# A nanobody against a cyanobacterial toxin

Our target was a toxin from Cyanobacteriota, possibly a single domain of it: MTAQFRLTEPAIQDIEQIADYIARQSGLDRADRFLNKLDAKFAKIAQFPNLGRQRDEILPGLRSLPMDNYLILYMVIGQDVEIFRVVSGYRDLSVLFTDADD

And here is the nanobody we started from: QVQLQESGGGLVQAGGSLRLSCAASGRTFLARYMGWFRQAPGKEREFVATVNGITGTTVYADFVKGRFTLSRDNAKNMVYLQMNSLKPEDTAVYYCGASITFFNPRSAENYAYWGQGTQVTVSS

Predicted complex (target, then binder):
Amino acid sequence: MTAQFRLTEPAIQDIEQIADYIARQSGLDRADRFLNKLDAKFAKIAQFPNLGRQRDEILPGLRSLPMDNYLILYMVIGQDVEIFRVVSGYRDLSVLFTDADD
Amino acid sequence: QVQLQESGGGLVQAGGSLRLSCAASGRTFLARYMGWFRQAPGKEREFVATVNGITGTTVYADFVKGRFTLSRDNAKNMVYLQMNSLKPEDTAVYYCGASITFFNPRSAENYAYWGQGTQVTVSS
């Protein structure tokens, strides 16, 4: 049985913003390479859901996986993988989920 | 954002043909797969066919069995679904979707952008 994989709306927005930034700064080819690299990481997460570092101190069940200067934040929910955010690795991760209780 | 607009739906008799079109606009460089799903009343959205925007590789659901052909025109950001030998069970709203990943292109959950849908009705 293969784990289900999905992107949350915030994760989609993160990806759009990053890809648009890269396209503006470095051209469409660089944005395309970023998206392809990210896709390869998503495939790895789907195949090996426990690959990322546990981040329970931030949010119970959260895992993180680095990609360049970014972190992929995801959870394993049952047999499913859900990508919550893609963020700069410089950020304080605890702040990302404080406002989510709105 | 990628905006998607379907066209080409309608009423057709069993055995007939229709050609669906999907026009993509906006930040189309984001789209990895572009494809078609369908939804009959009371049922979940079902994968039909999709095409990799970079390689041109197509993937079809098993029920298609060569009756439908997916093609693309990258210069116009268009994807076409030629539907032949239509059956009453093909009746559904057909949705165009675009993904931002190449992972698992048969799963609707991996499609970030959707059109409003076009009705296909196949009478017996």
């Amino acid at each position: 049985m293969t784990a289900q994989f999905r992107l949350t709306e915030p994760a989609i927005q993160d990806i759009e913003q990053i890809a648009d930034y890269i396209a503006r700064q470095s051209g469409l080819d660089r944005a395309d390479r970023f998206l392809n690299k990210l896709d390869a990481k998503f495939a790895k997460i789907a195949q090996f859901p426990n690959l990322g570092r546990q981040r329970d101190e931030i949010l119970p069940g959260l895992r993180s996986l680095p990609m360049d200067n970014y972190l992929i934040l995801y959870m394993v929910i049952g047999q499913d993988v859900e990508i919550f955010r893609v963020v700069s690795g410089y950020r304080d991760l605890s702040v990302l989920f404080t406002d989510a209780d709105d | 954002q990628v905006q998607l607009q379907e066209s080409g739906g309608g009423l057709v008799q069993a055995g007939g043909s229709l050609r669906l079109s999907c026009a993509a606009s906006g930040r189309t460089f984001l789209a990895r797969y572009m494809g078609w799903f369908r939804q009959a009343p009371g049922k979940e959205r079902e994968f039909v066919a999709t095409v990799n925007g970079i390689t041109g590789t197509t993937v079809y659901a098993d029920f298609v069995k060569g009756r439908f052909t997916l093609s693309r025109d990258n210069a116009k950001n268009m994807v076409y679904l030629q539907m032949n030998s239509l059956k009453p069970e093909d009746t559904a709203v057909y949705y165009c979707g675009a993904s931002i990943t190449f992972f698992n292109p048969r799963s609707a959950e991996n499609y970030a952008y959707w059109g409003q849908g076009t009705q296909v009705t196949v009478s017996s």

I'll number residues sequentially along each chain, without an antibody scheme. Every structure here was computed, as was every verdict on whether binding rose, fell or held; nothing was measured.

The site was a helical face of the toxin and an adjoining strand. It offered hydrophobic side chains, including Phe5, Leu7, Ile12 and Leu35, among the acids Glu16, Asp20, Asp32 and Asp39. The nanobody met it with two binding loops, CDR1 and CDR3. Each mutant was made from, and compared with, the best design so far, which I'll call the incumbent.

## CDR3 along the target's strand

The first mutant carried two edits: leucine in place of Ile100 and tyrosine in place of Phe103. Ile100 had rested against the target's Leu7, Ile12 and Ile15. Phe103 had touched target Phe5, Ala43 and Ala46, with a backbone hydrogen bond to Asp39.

Here's what the pair did: it raised predicted affinity, and this mutant became the incumbent. Leu100 touched target Leu7 and Ile12, while Tyr103 extended to Ala3 and Gln4 and hydrogen-bonded to the Ala3 backbone. This comparison alone couldn't divide the credit.

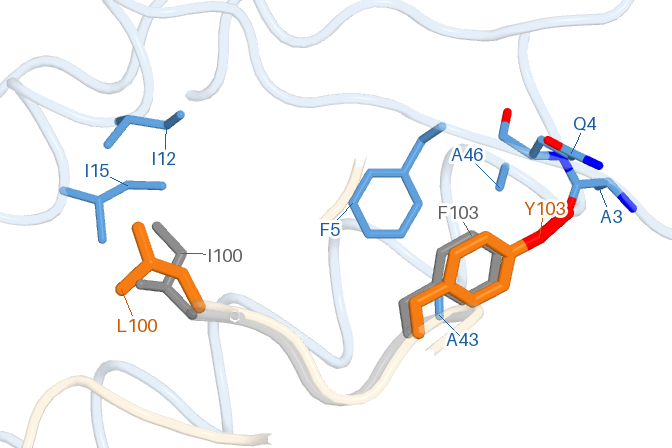
Leucine in place of Ile100 and tyrosine in place of Phe103, with old side chains gray, new ones orange, and target residues, including Ala3, Phe5 and Ile12, blue. The close-ups each come from a single predicted structure, whose polar contacts are dashed; the text follows the consensus of the predictions, so the two can differ.

Next came phenylalanine in place of Tyr103, removing the hydroxyl from the ring that had reached target Ala3. This edit was expected to weaken binding, so tyrosine stayed. Phenylalanine kept target Phe5, Ala43 and Ala46 but lost Ala3 and Gln4, suggesting that the hydroxyl helped fasten the loop to the strand.

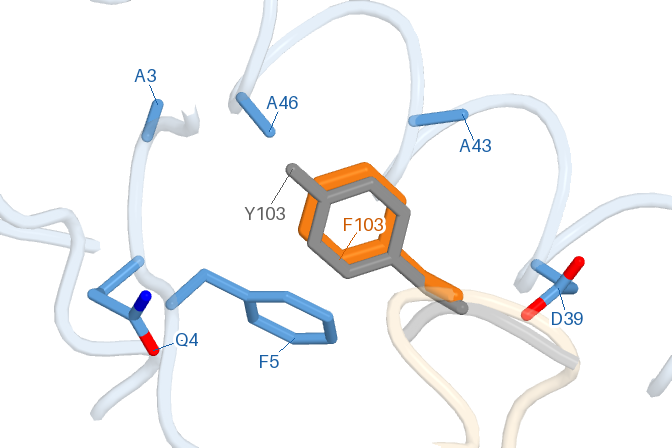
Phenylalanine in place of Tyr103, near target Ala3, Gln4 and Phe5.

Glutamine in place of Asn110 lengthened a side chain that had only grazed target Phe5 and Arg6. The prediction was a tighter binder than the incumbent, and the edit was kept. Gln110 hydrogen-bonded to the Phe5 backbone, probably because one extra methylene brought its amide within reach.

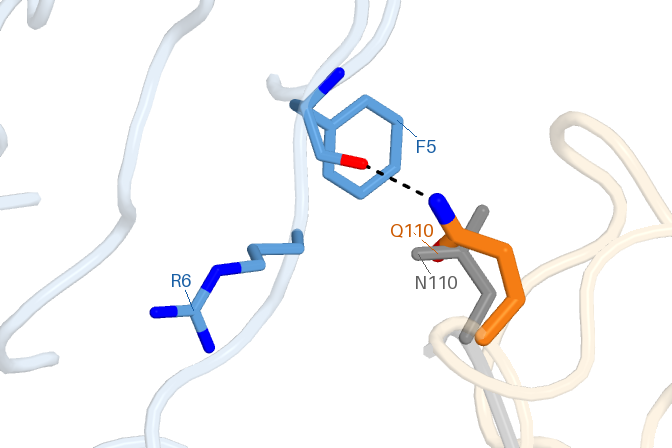
Glutamine in place of Asn110, beside target Phe5 and Arg6.

## The helical face

Now consider glutamine in place of Tyr113, which had lain against target Glu16 and hydrogen-bonded to it. Here's what that did: it lowered predicted affinity sharply, and the incumbent stood. The mutant couldn't be placed reliably on the toxin. Glutamine can donate hydrogen bonds too, so I'd infer that the ring's reach and packing mattered.

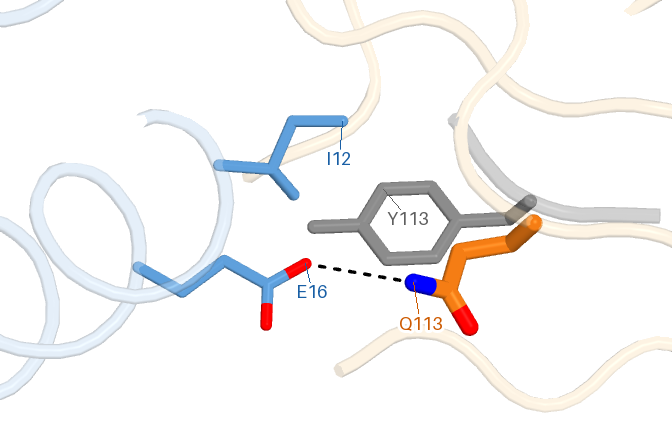
Glutamine in place of Tyr113, with target Ile12 and Glu16.

In CDR1, glutamine in place of Phe29 replaced a ring nestled among target Ala19, Ala23, Leu28, Ala31 and Leu35. This was expected to weaken binding greatly, and it was dropped. No trustworthy arrangement of the complex emerged. A polar amide was presumably a poor cover for such a hydrophobic patch.

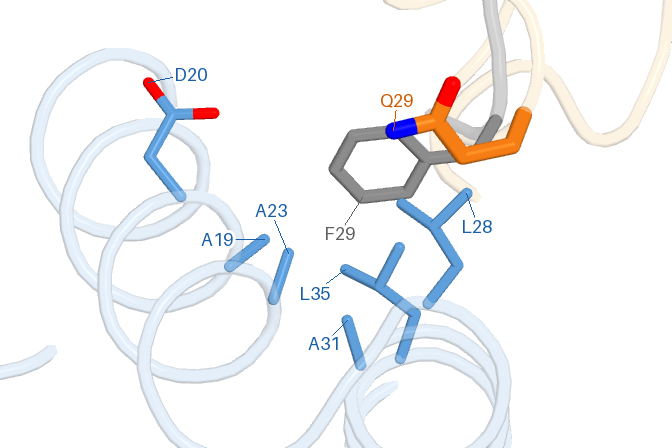
Glutamine in place of Phe29, with target Ala19, Ala23, Leu28, Ala31 and Leu35.

What about proline in place of Tyr113, the partner of target Glu16? That gave a far looser binder than the incumbent in the prediction, so tyrosine remained. Again the binding geometry was uncertain. Proline may have strained the backbone, but the simpler inference is that, like glutamine, it lacked the hydroxyl-bearing aromatic ring.

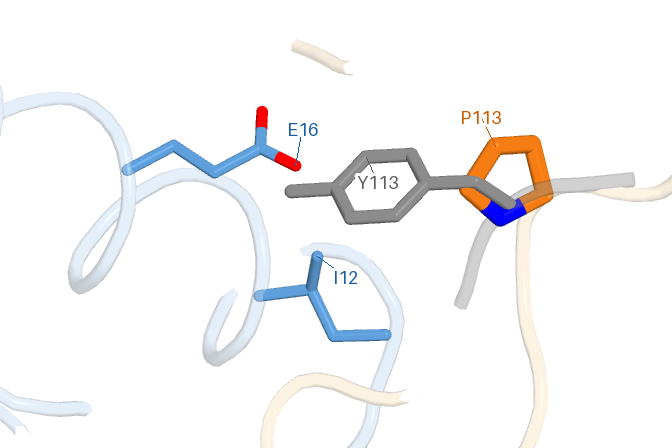
Proline in place of Tyr113, with target Ile12 and Glu16.

Then came methionine in place of the binder's Arg32, which had formed a salt bridge with the target's Asp32 and leaned on Leu35. Here's what happened: computed affinity fell steeply, and arginine stayed. The complex had no dependable model. Methionine is long and flexible but uncharged, which points to the lost salt bridge.

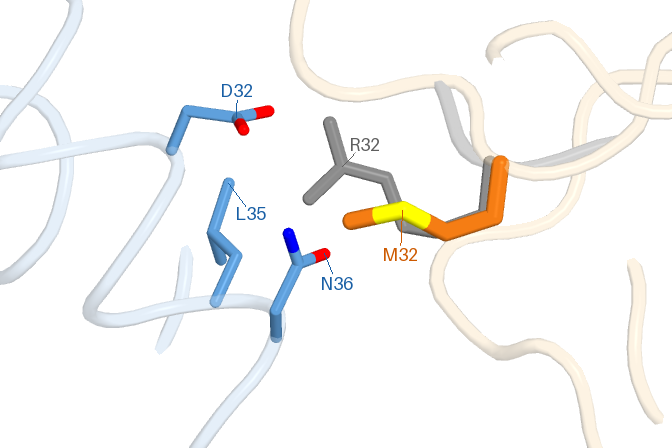
Methionine in place of Arg32, overlaid on the earlier design's pose, with target Asp32, Leu35 and Asn36.

## Around Leu7 and Asp39 of the target

Histidine in place of Ala112 put a ring where a methyl group had touched target Ile12. This edit was expected to improve binding, and it joined the incumbent. His112 reached both Ile12 and Leu7, plausibly covering more hydrophobic surface. Meanwhile, the binder's Thr101 gained contact with target Phe42 but lost its hydrogen bond to Asp39, and the binder's Leu100 slipped off target Ile15, which it had touched in the previous incumbent.

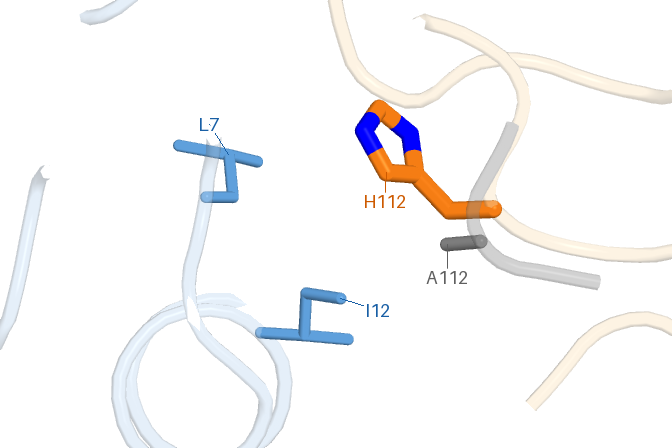
Histidine in place of Ala112, beside target Leu7 and Ile12.

Glutamine in place of Glu109 neutralized a residue that had made a salt bridge with target Arg6. The modelled binder was neither tighter nor looser, so the incumbent stood. Gln109 still lay against Arg6, and the charge pairing apparently added little.

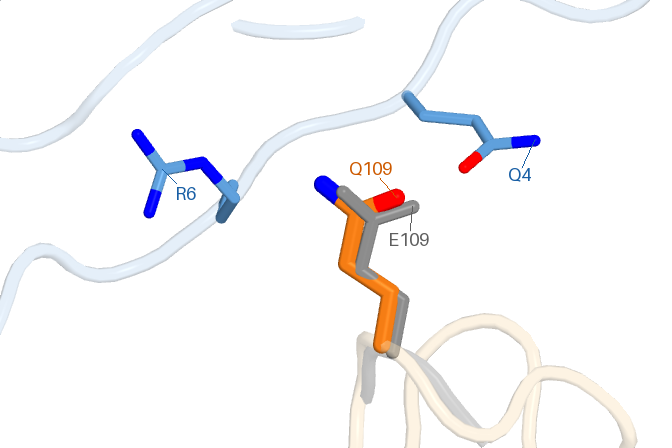
Glutamine in place of Glu109, near target Gln4 and Arg6.

Next was glycine in place of Phe102, which had pressed against target Asp39 and bonded to it through the backbone. Here's what removing that side chain did: it lowered predicted affinity, and the edit was discarded. The backbone hydrogen bond survived, so lost packing or a floppier loop may have been the cost.

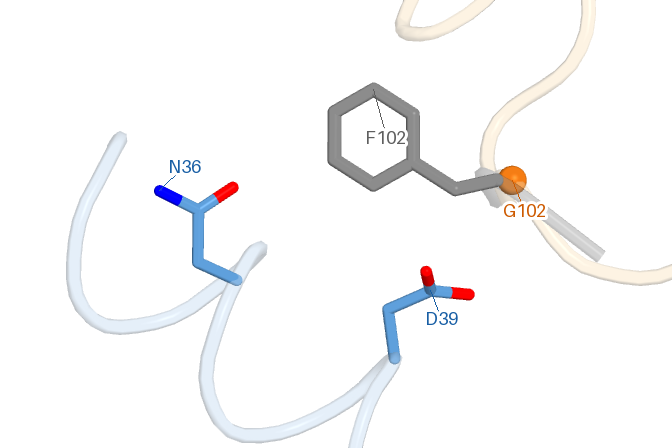
Glycine in place of Phe102, near target Asn36 and Asp39.

Lysine in place of Tyr33 changed a CDR1 residue with no consistent hold on the toxin. It was expected to improve binding, and it was carried forward. Lys33 made no lasting contact either, although the binder's Leu100 regained target Ile15. The contacts don't really explain this result.

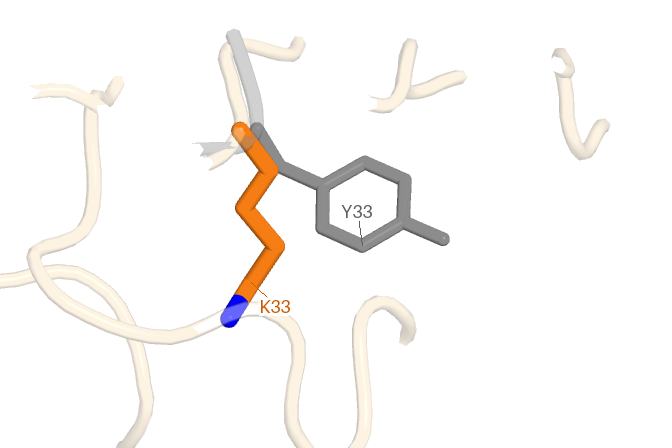
Lysine in place of Tyr33, with no target residue close enough to draw.

Then we had threonine in place of Phe102, which by now touched target Asn36 as well as Asp39. The prediction was a tighter binder, and it became the incumbent. Thr102 kept the backbone bond and packing with Asp39, and added a side-chain hydrogen bond to it. That hydroxyl, which neither phenylalanine nor glycine could offer, probably suited the carboxylate. The binder's Ile54 also settled against target Asn36 and Asp39, and its Thr101 shifted from target Phe5 to Leu7.

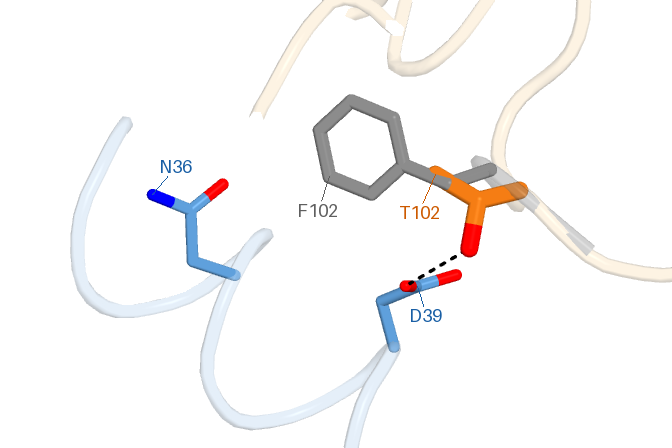
Threonine in place of Phe102, beside target Asn36 and Asp39.

## The hydrophobic patch under CDR3, and CDR2

Methionine in place of Leu100 replaced a branched side chain seated on target Leu7, Ile12 and Ile15. Here's what it did: it reduced predicted affinity, so leucine stayed. Met100 touched target Ile12, Ile15 and Glu16 but missed Leu7, suggesting that shape mattered as well as hydrophobicity.

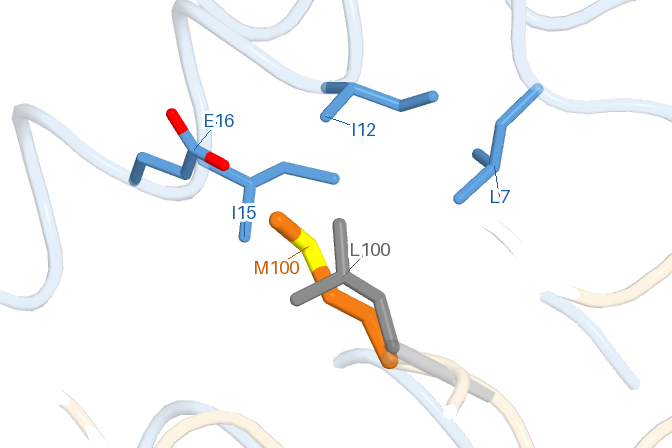
Methionine in place of Leu100, among target Leu7, Ile12, Ile15 and Glu16.

In CDR2, serine in place of Ile54 shrank the residue lying against target Asn36 and Asp39. This was expected to leave binding about as it was, and it wasn't adopted. Ser54 hydrogen-bonded to Asn36, perhaps offsetting the lost packing.

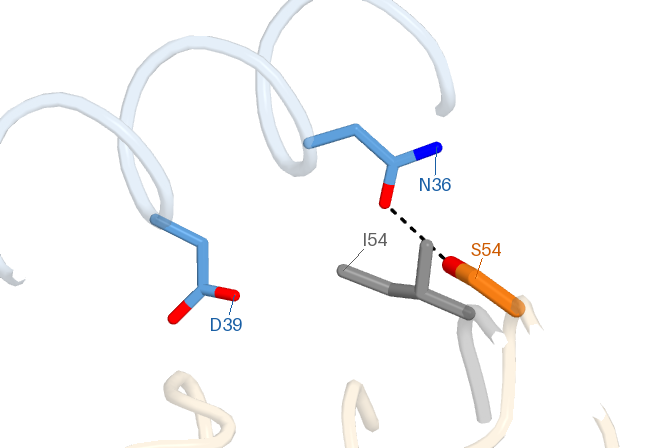
Serine in place of Ile54, near target Asn36 and Asp39.

Isoleucine in place of Leu100 restored the starting residue where leucine had spanned target Leu7, Ile12 and Ile15. The modelled binder was looser than the incumbent, which stood. Ile100 held only Ile15. Despite new contacts along the target's strand, the binder's Phe29 and Tyr113 lost packing against target Ala23 and Glu16, respectively. As with methionine, the likely problem was incomplete coverage of the patch.

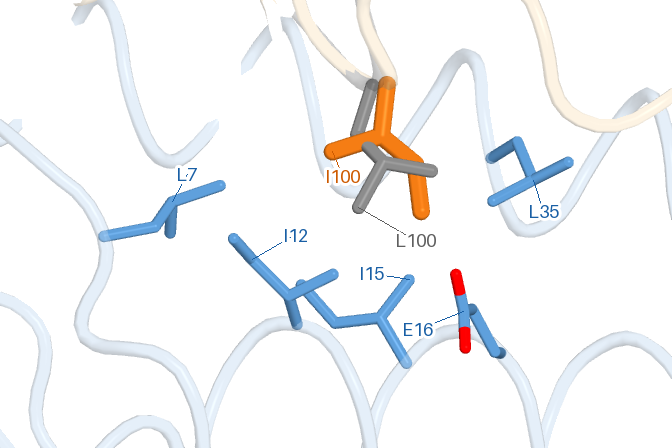
Isoleucine in place of Leu100, among target Leu7, Ile12 and Ile15.

Arginine in place of Ile54 brought a positive charge to where isoleucine had touched target Asn36 and Asp39. Here's what that did: it left predicted affinity essentially unchanged, and isoleucine remained. Arg54 rested on Asn36 without a salt bridge to Asp39. Taken with serine, this suggested a tolerant position.

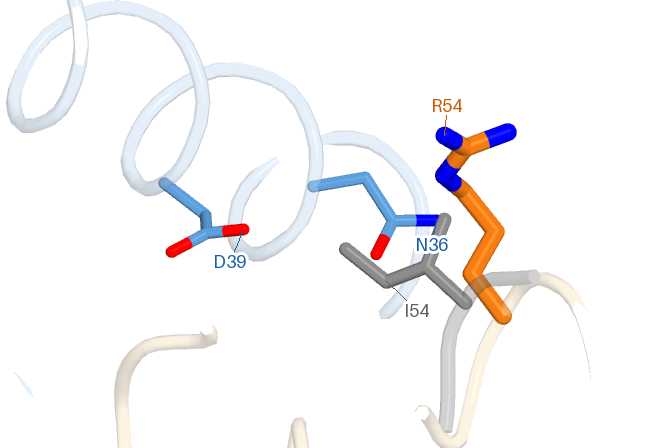
Arginine in place of Ile54, near target Asn36 and Asp39.

Lysine in place of Thr101 lengthened a residue that had sat against target Leu7 and Phe42. It was expected to weaken binding severely, and it was rejected. Lys101 kept both neighbours and added Phe5, but the binder's Tyr103 lost its hydrogen bond to target Ala3. A long, charged side chain among hydrophobic residues was probably costly to bury and may have displaced the loop.

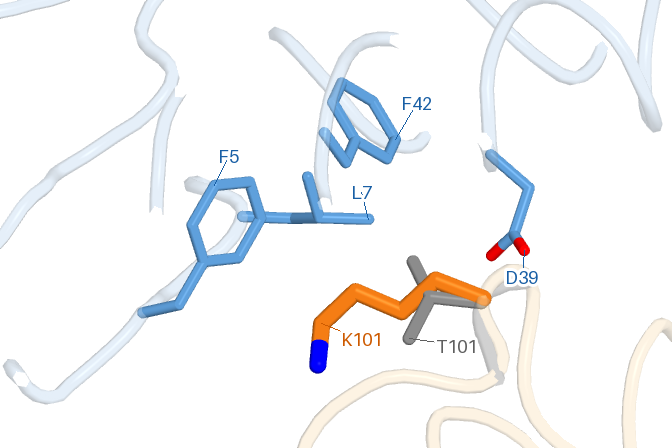
Lysine in place of Thr101, with target Phe5, Leu7, Asp39 and Phe42.

## The whole interface

The best design overall carried Lys33, Leu100, Thr102, Tyr103, Gln110 and His112. It was predicted to bind far better than the starting nanobody, with a confidently modelled interface.

Here is its sequence: QVQLQESGGGLVQAGGSLRLSCAASGRTFLARKMGWFRQAPGKEREFVATVNGITGTTVYADFVKGRFTLSRDNAKNMVYLQMNSLKPEDTAVYYCGASLTTYNPRSAEQYHYWGQGTQVTVSS

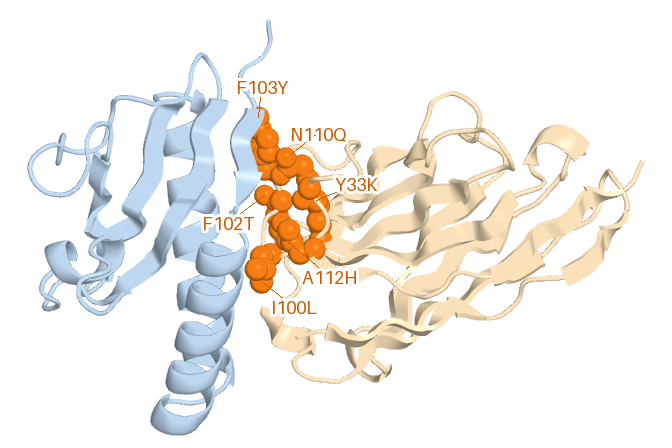
The final complex, with the target pale blue, the binder pale orange and side chains that differ from the start as orange spheres.

So what did this toxin want from a binder? On the helical face, the predictions favored a hydrophobic ring at binder position 29, arginine at 32 for target Asp32, and tyrosine at 113 for target Glu16. Over the target's Leu7 and Ile12, they favored leucine at 100 and histidine at 112. They also favored well-placed hydrogen bonds, from the binder's Tyr103 and Gln110 to the target's backbone and from Thr102 to target Asp39. Lysine at binder position 33 helped for unclear reasons, while 54 and 109 tolerated the edits tried.

The changes to avoid, by these predictions, were removing the aromatic rings at 29 or 113, neutralizing 32, putting lysine at 101 or glycine at 102, and assuming that any hydrophobic side chain would do at 100.